The binder covers a surface of the FAD assembly factor SdhE, from Alphaproteobacteria, where methionine-bearing helices meet neighbouring loops and charged side chains lie among nonpolar ones. All structures here, and all effects on binding, are judgements from computation rather than measurements.

Target sequence: MDQETRKKLHYRAWHRGTREADMMVGGFFDTYSSNWDADQITWFERLLMEQDVDIMGWAMGTINVPSSFEGDMMNLFKRLDFIKLVDELQNISKD

Starting minibinder, 81 residues: GLSQEQLAVAIAELEDFLKFAKKFQKRINKGAEQAVKEEAEAGDNPEQLEIDKASLKNQKKEQKESIERIKAMIAILKALQ

In silico complex, binder last:
């Protein structure tokens, strides 16, 4: 992912308008985005266009995932192992 | 690694997020349960009702797993204190 695209997606991911949505969407991006290919980037760009209540409902199992979002990326998002404390937790896990 | 102050902040934030997740799931479940109840009272399509009941049961299983993942993260941080 080039630096311009990374900056744009990072901003969009962390400016959802609620703390909880920021933590989920931004935390996911920060945790997993470093090695995304073009299809994974496109999937995430589509996710960013959706309503936060739907995004959070899909991740937490409270709303059925549309077929257009099903797959490995959604399964990864459902793990919820990336809630915003990522930099501190990543440093611990690496040690 | 994390200082004791950083750990305390992280634990508090995750505990607040856990409270949010439980409230969010409860709100959405209330709507979904009411929809299944209304479908059952209408009685028009018993095959669709069975599908929707199974879907709701699976959603509740996924919700429980989501809560357990958040709790597991909190437990990891508390063990570092």
């Amino acid at each position: 992912m080039d630096q311009e695209t990374r900056k744009k997606l990072h901003y969009r991911a962390w400016h959802r308008g609620t703390r909880e949505a920021d933590m989920m969407v931004g935390g996911f991006f920060d945790t997993y985005s470093s090695n995304w290919d073009a299809d994974q980037i496109t999937w995430f760009e589509r996710l960013l266009m959706e309503q936060d209540v739907d995004i959070m409902g899909w991740a937490m199992g409270t709303i059925n995932v549309p077929s257009s979002f099903e797959g490995d990326m959604m399964n990864l998002f459902k793990r919820l192992d990336f809630i915003k404390l990522v930099d501190e937790l990543q440093n611990i896990s690496k040690d | 690694g994390l200082s004791q102050e950083q750990l305390a902040v992280a634990i508090a934030e995750l505990e607040d997020f856990l409270k949010f997740a439980k409230k969010f799931q409860k709100r959405i479940n209330k709507g979904a349960e009411q929809a299944v109840k209304e479908e059952a009272e209408a009685g028009d399509n018993p095959e669709q009702l069975e599908i929707d009941k199974a879907s709701l049961k699976n959603q509740k299983k996924e919700q429980k797993e989501s809560i357990e993942r958040i709790k597991a993260m909190i437990a990891i941080l508390k063990a570092l204190q």

The binder presents two helices. In the first, Glu13, Phe17, Phe20 and Phe24 face the target helices around Arg19, Met23 and Met56. The second runs past the target loops around Thr62 and Leu80. Each mutant is made from, and compared with, the best design so far, called the baseline.

With Gln25→Asn in place, predicted binding rises sharply. In the binder's first helix, glutamine hydrogen-bonds to the backbone of target Met60 and rests against target Thr62. Asparagine, one carbon shorter, bonds to Thr62 itself, and its reach may suit this loop better. Nearby, binder Gln59 moves its hydrogen bond from target Asn64 to the Thr62 backbone. This mutant becomes the baseline.

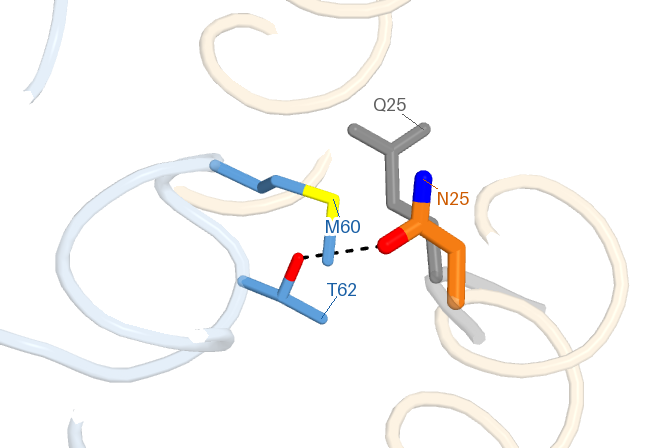
Gln25→Asn beside target Met60 and Thr62, with the old side chain gray, the new one orange and target residues blue. Each close-up shows one of several predicted models, with close polar atoms joined by dashes; the text follows the consensus of the predictions, so the two can differ.

The double mutant Phe17→Gln and Phe24→Arg is predicted to bind far more loosely than the baseline. Binder Phe17 ordinarily lies against target Glu20, Met23, Met24 and Ile83, while Phe24 covers target Val53, Met56, Gly57 and Met60. The mutant cannot be placed reliably, probably because polar side chains suit these largely nonpolar patches poorly.

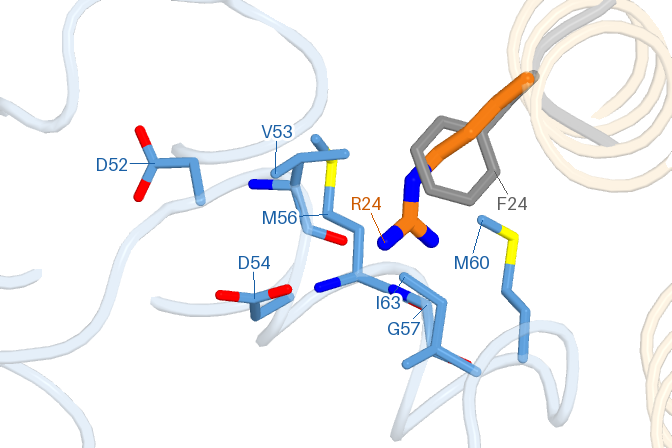
Phe24→Arg, overlaid on the baseline pose, near target Val53, Met56, Gly57 and Met60.

In terms of computed binding, Phe17→Asn is a large step backward. No dependable pose emerges. A small amide presumably cannot fill the space that the ring occupies between target Met23, Met24 and Ile83.

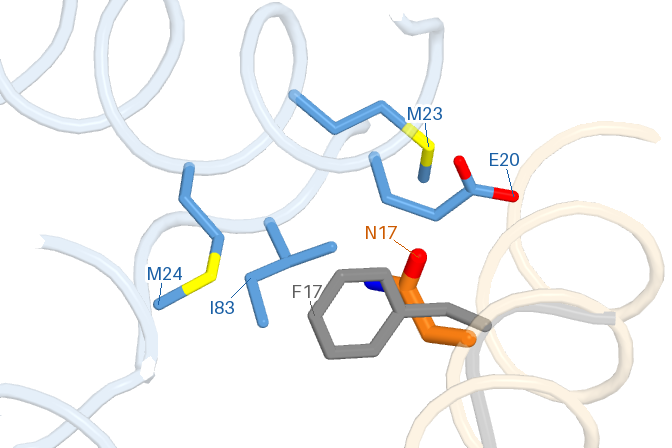
Phe17→Asn, overlaid on the baseline pose, among target Glu20, Met23, Met24 and Ile83.

With Asn29→Leu, modelled binding rises. Asparagine at this first-helix position only grazes target Thr62, whereas leucine settles against it, plausibly giving the threonine's methyl group a nonpolar partner. Binder Ala21, Ile28 and Ile70 gain contacts with target Met60, Ile63 and Leu80 respectively, although binder Phe24 leaves Thr62. Leu29 joins Asn25 in the baseline.

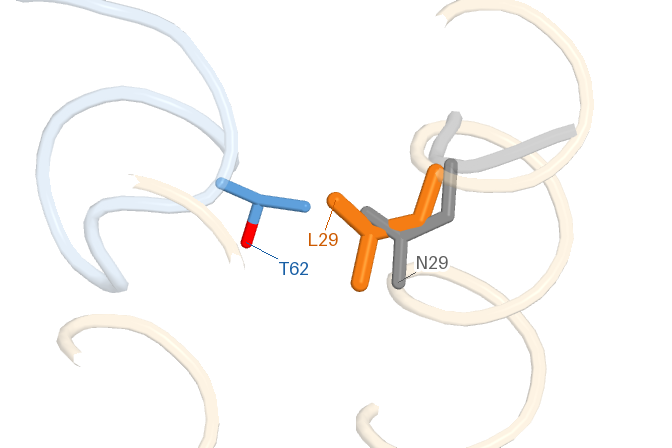
Asn29→Leu next to target Thr62.

The mutant carrying Glu13→Lys and Asn25→Gln is expected to be a much looser binder. Lysine puts a positive charge where glutamate forms a salt bridge with target Arg19, and glutamine undoes the earlier mutation beside target Thr62. Either could hurt, but the mutant has no trustworthy pose and their shares cannot be separated.

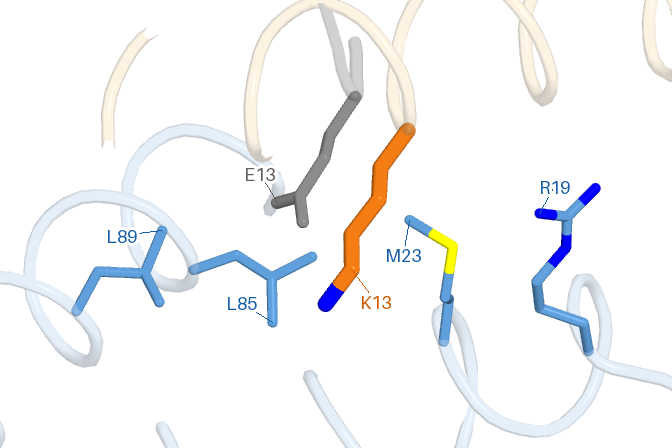
Glu13→Lys with target Arg19, Met23, Leu85 and Leu89.

For predicted binding, Gln63→Phe with Arg69→Tyr is a major setback. In the binder's second helix, Gln63 touches target Thr62 and shares a backbone-to-backbone hydrogen bond with target Met60, but phenylalanine hardly reaches either. Tyrosine trades the arginine's bond to the backbone of target Lys78 for one to that of Arg79. The binder shifts, perhaps to accommodate the rings, and its Phe17 and Leu29 lose touch with target Ile83 and Thr62 respectively.

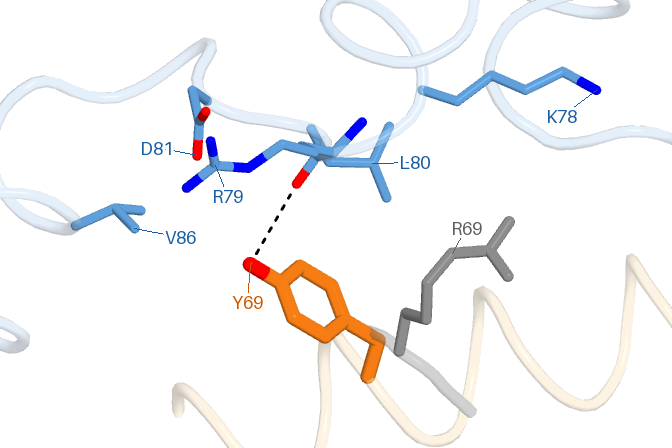
Arg69→Tyr near target Lys78, Arg79, Leu80 and Asp81.

With Phe24→Arg alone, predicted binding falls steeply. The binder finds no convincing placement even with its Phe17 intact. The likely reason is that a charged group is costly to bury against target Val53, Met56 and Met60.

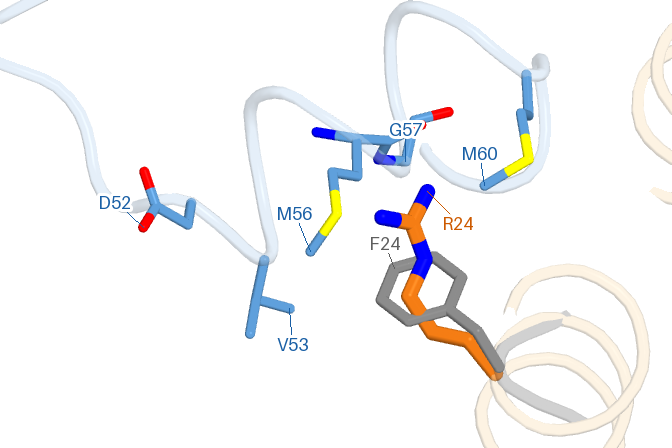
Phe24→Arg, overlaid on the baseline pose, beside target Asp52, Val53, Met56 and Met60.

Leu14→Pro together with Leu29→Val gives a binder computed to be far looser than the baseline. The leucines touch target Ile83 and Thr62 respectively, but the mutant sits differently and neither replacement keeps a steady contact. Proline lacks the backbone NH that a helix relies on, and valine is shorter and less suited to helices than leucine, so both may contribute.

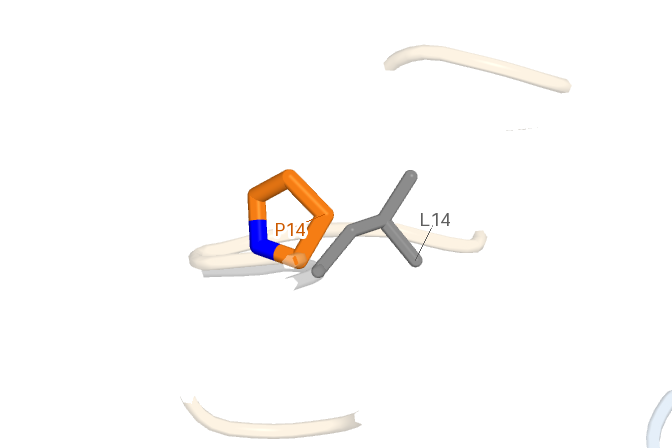
Leu14→Pro, with the baseline binder overlaid on the mutant's pose and no target residue near enough to draw.

In modelled binding, Phe24→Leu with Ser66→Ile is a long step backward. The binder adopts another pose: position 24 leaves the patch around target Met56 for target Leu80, Ile83 and Leu85, and position 66 leaves target Met60 for Leu85, Val86 and Leu89. Both side chains find nonpolar partners, but these apparently do not make up for the original fit.

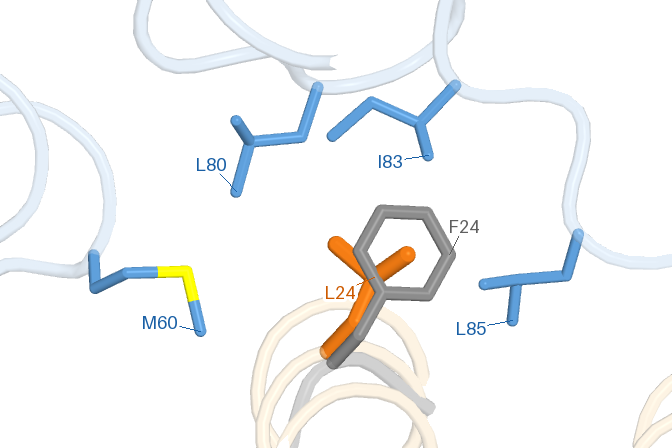
Phe24→Leu, with the baseline binder overlaid on the mutant's pose, near target Met60, Leu80, Ile83 and Leu85.

With Phe17→Leu in place, expected binding drops heavily. Leucine keeps the position nonpolar, yet no reliable pose results. This suggests that the site at target Met23, Met24 and Ile83 needs the size or flat shape of the ring as well as its hydrophobicity.

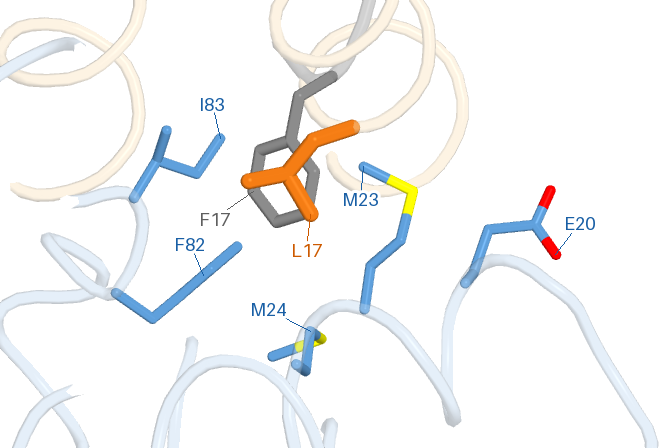
Phe17→Leu among target Glu20, Met23, Met24, Phe82 and Ile83.

The Phe17→Tyr and Ile28→Phe mutant is predicted to hold the target much more weakly. Tyrosine adds a hydroxyl near the target's methionines, and phenylalanine adds bulk where isoleucine meets target Thr62 and Ile63. The placement is too uncertain for contacts to show which mutation is responsible.

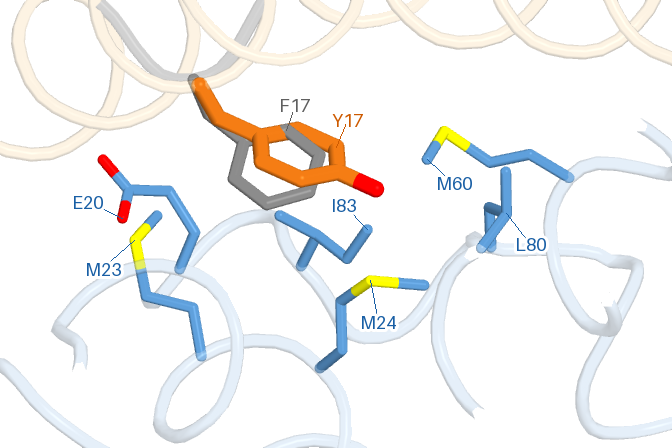
Phe17→Tyr, overlaid on the baseline pose, with target Glu20, Met23, Met24 and Ile83.

In terms of predicted binding, Ser66→Ala with Ile76→Glu is an improvement. Both lie in the binder's second helix. Alanine gives up serine's hydrogen bond to the backbone of target Met60 but still nestles against that residue. Glutamate forms a salt bridge with target Lys84, where isoleucine has no steady partner. Binder Met73 also reaches target Ile83 and Lys84, while binder Ile70 leaves target Leu80. The charge pair is a plausible source of the gain, though neither mutation is tested alone. Both enter the baseline.

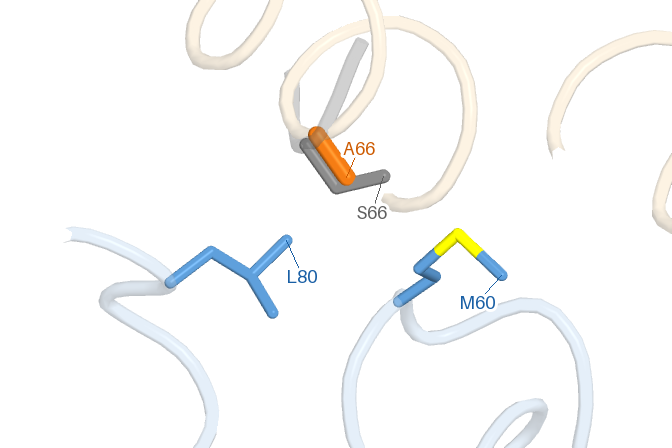
Ser66→Ala beside target Met60 and Leu80.

With Phe17→Lys, computed binding falls a long way. Lysine might in principle pair with target Glu20, but no credible pose appears. As with the other replacements here, losing the ring's fit against nonpolar neighbours is the probable cost.

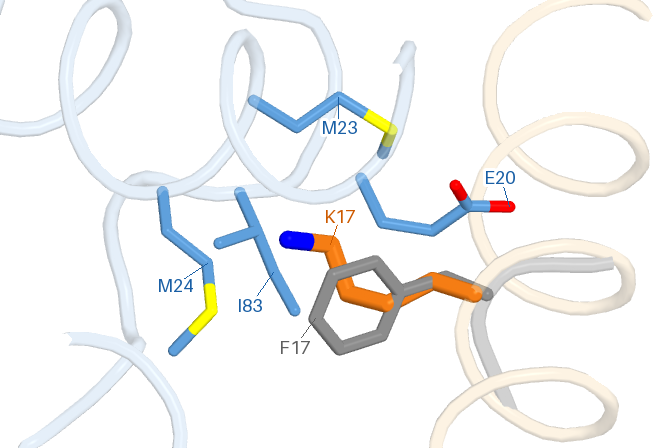
Phe17→Lys, overlaid on the baseline pose, among target Glu20, Met23, Met24 and Ile83.

Combining Phe17→Gln with Arg69→Glu yields a binder modelled as far looser than the baseline. The mutant lacks both the ring and the arginine that donates a hydrogen bond to the backbone of target Lys78, and its position is unresolved. Other Phe17 mutations do comparable harm alone, so this says little about binder position 69.

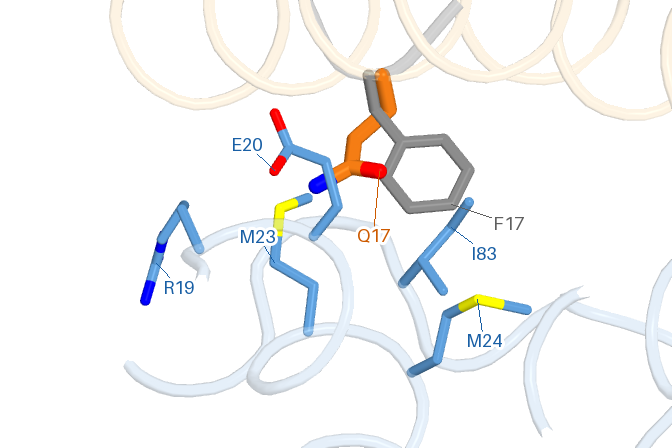
Phe17→Gln, overlaid on the baseline pose, near target Arg19, Glu20, Met23, Met24 and Ile83.

For expected binding, Phe24→Leu on its own is a large loss. Leucine still touches target Val53 and Met56 but no longer reaches Gly57 or Met60. Farther off, binder Met73 loses target Leu80 and Asp81, and binder Leu14 loses target Lys84. The ring seems to span the whole patch and help seat both binder helices.

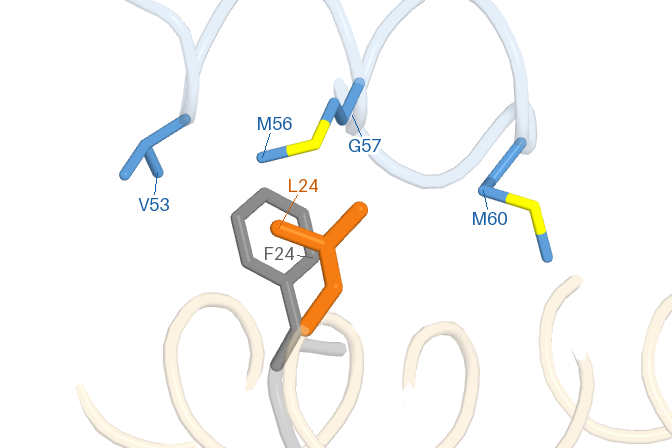
Phe24→Leu with target Val53, Met56, Gly57 and Met60.

With Glu62→Ser in place, predicted binding stays about level. Serine at this second-helix position keeps the contact with target Gly61 but loses the salt bridge to target Lys78. That bridge appears to add little, perhaps because water competes for both charges. The baseline keeps Glu62.

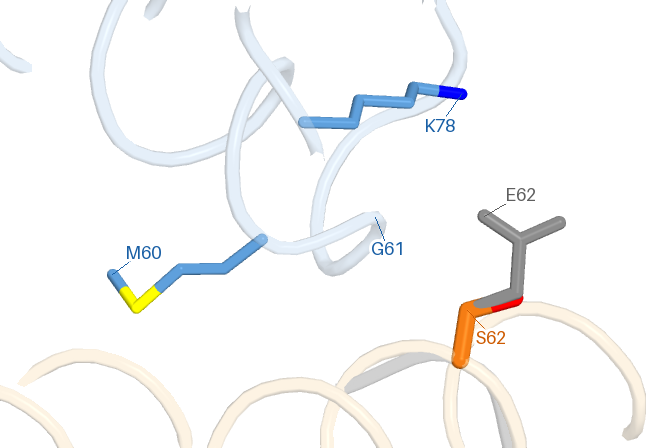
Glu62→Ser near target Met60, Gly61 and Lys78.

Phe24→Arg, now on the baseline containing Ala66 and Glu76, is predicted to bind far more loosely. This time a pose is available: arginine lies against target Met56 and hydrogen-bonds to target Thr62 and the Val53 backbone. However, the ring's contacts with target Gly57 and Met60 are gone, as is the bond from binder Asn25 to Thr62. The new hydrogen bonds seem a poor exchange for that fit.

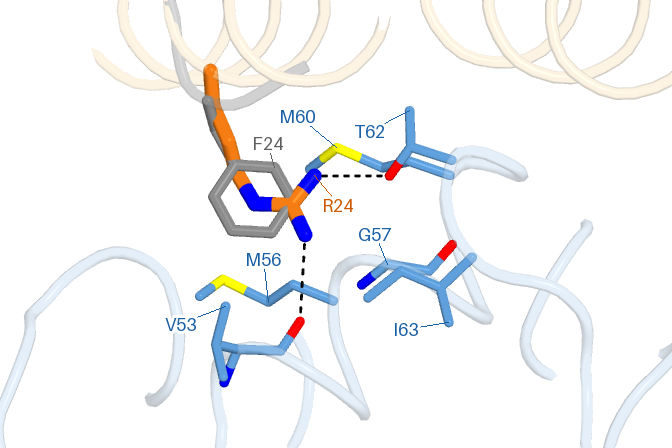
Phe24→Arg with target Val53, Met56, Gly57, Met60 and Thr62.

The best design overall carries Gln25→Asn, Asn29→Leu, Ser66→Ala and Ile76→Glu. It is predicted to bind far better than the start, and its interface is modelled with confidence.

Final sequence: GLSQEQLAVAIAELEDFLKFAKKFNKRILKGAEQAVKEEAEAGDNPEQLEIDKASLKNQKKEQKEAIERIKAMIAELKALQ

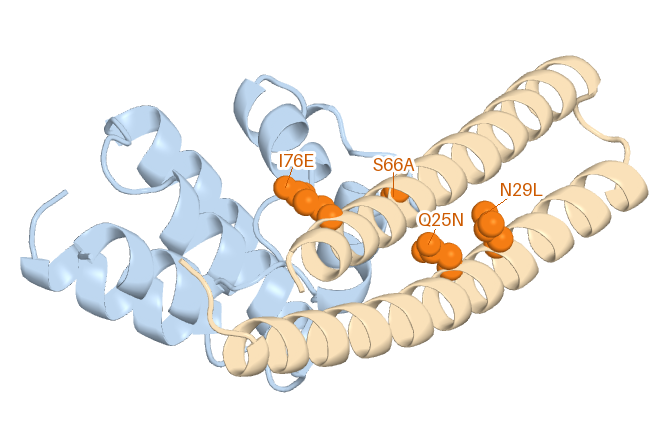
The whole final complex, with the target pale blue, the binder pale orange and side chains that differ from the start as orange spheres.

Against this target, the predictions favor a binder built around phenylalanines at positions 17 and 24, the first against target Met23, Met24 and Ile83, the second across target Val53, Met56, Gly57 and Met60. Beside target Thr62, they favor a short hydrogen-bonding side chain, asparagine, at binder position 25 and a nonpolar one, leucine, at 29. On the second helix, they prefer the combination of a small alanine at 66, against target Met60, and a glutamate at 76, facing target Lys84. The charge at binder position 62 appears dispensable.

The predictions argue most clearly against replacing either phenylalanine, whether with a polar side chain or even with leucine. On the weaker evidence of double mutants, they also discourage a positive charge opposite target Arg19, proline within the first helix, and aromatic rings at binder positions 63 and 69.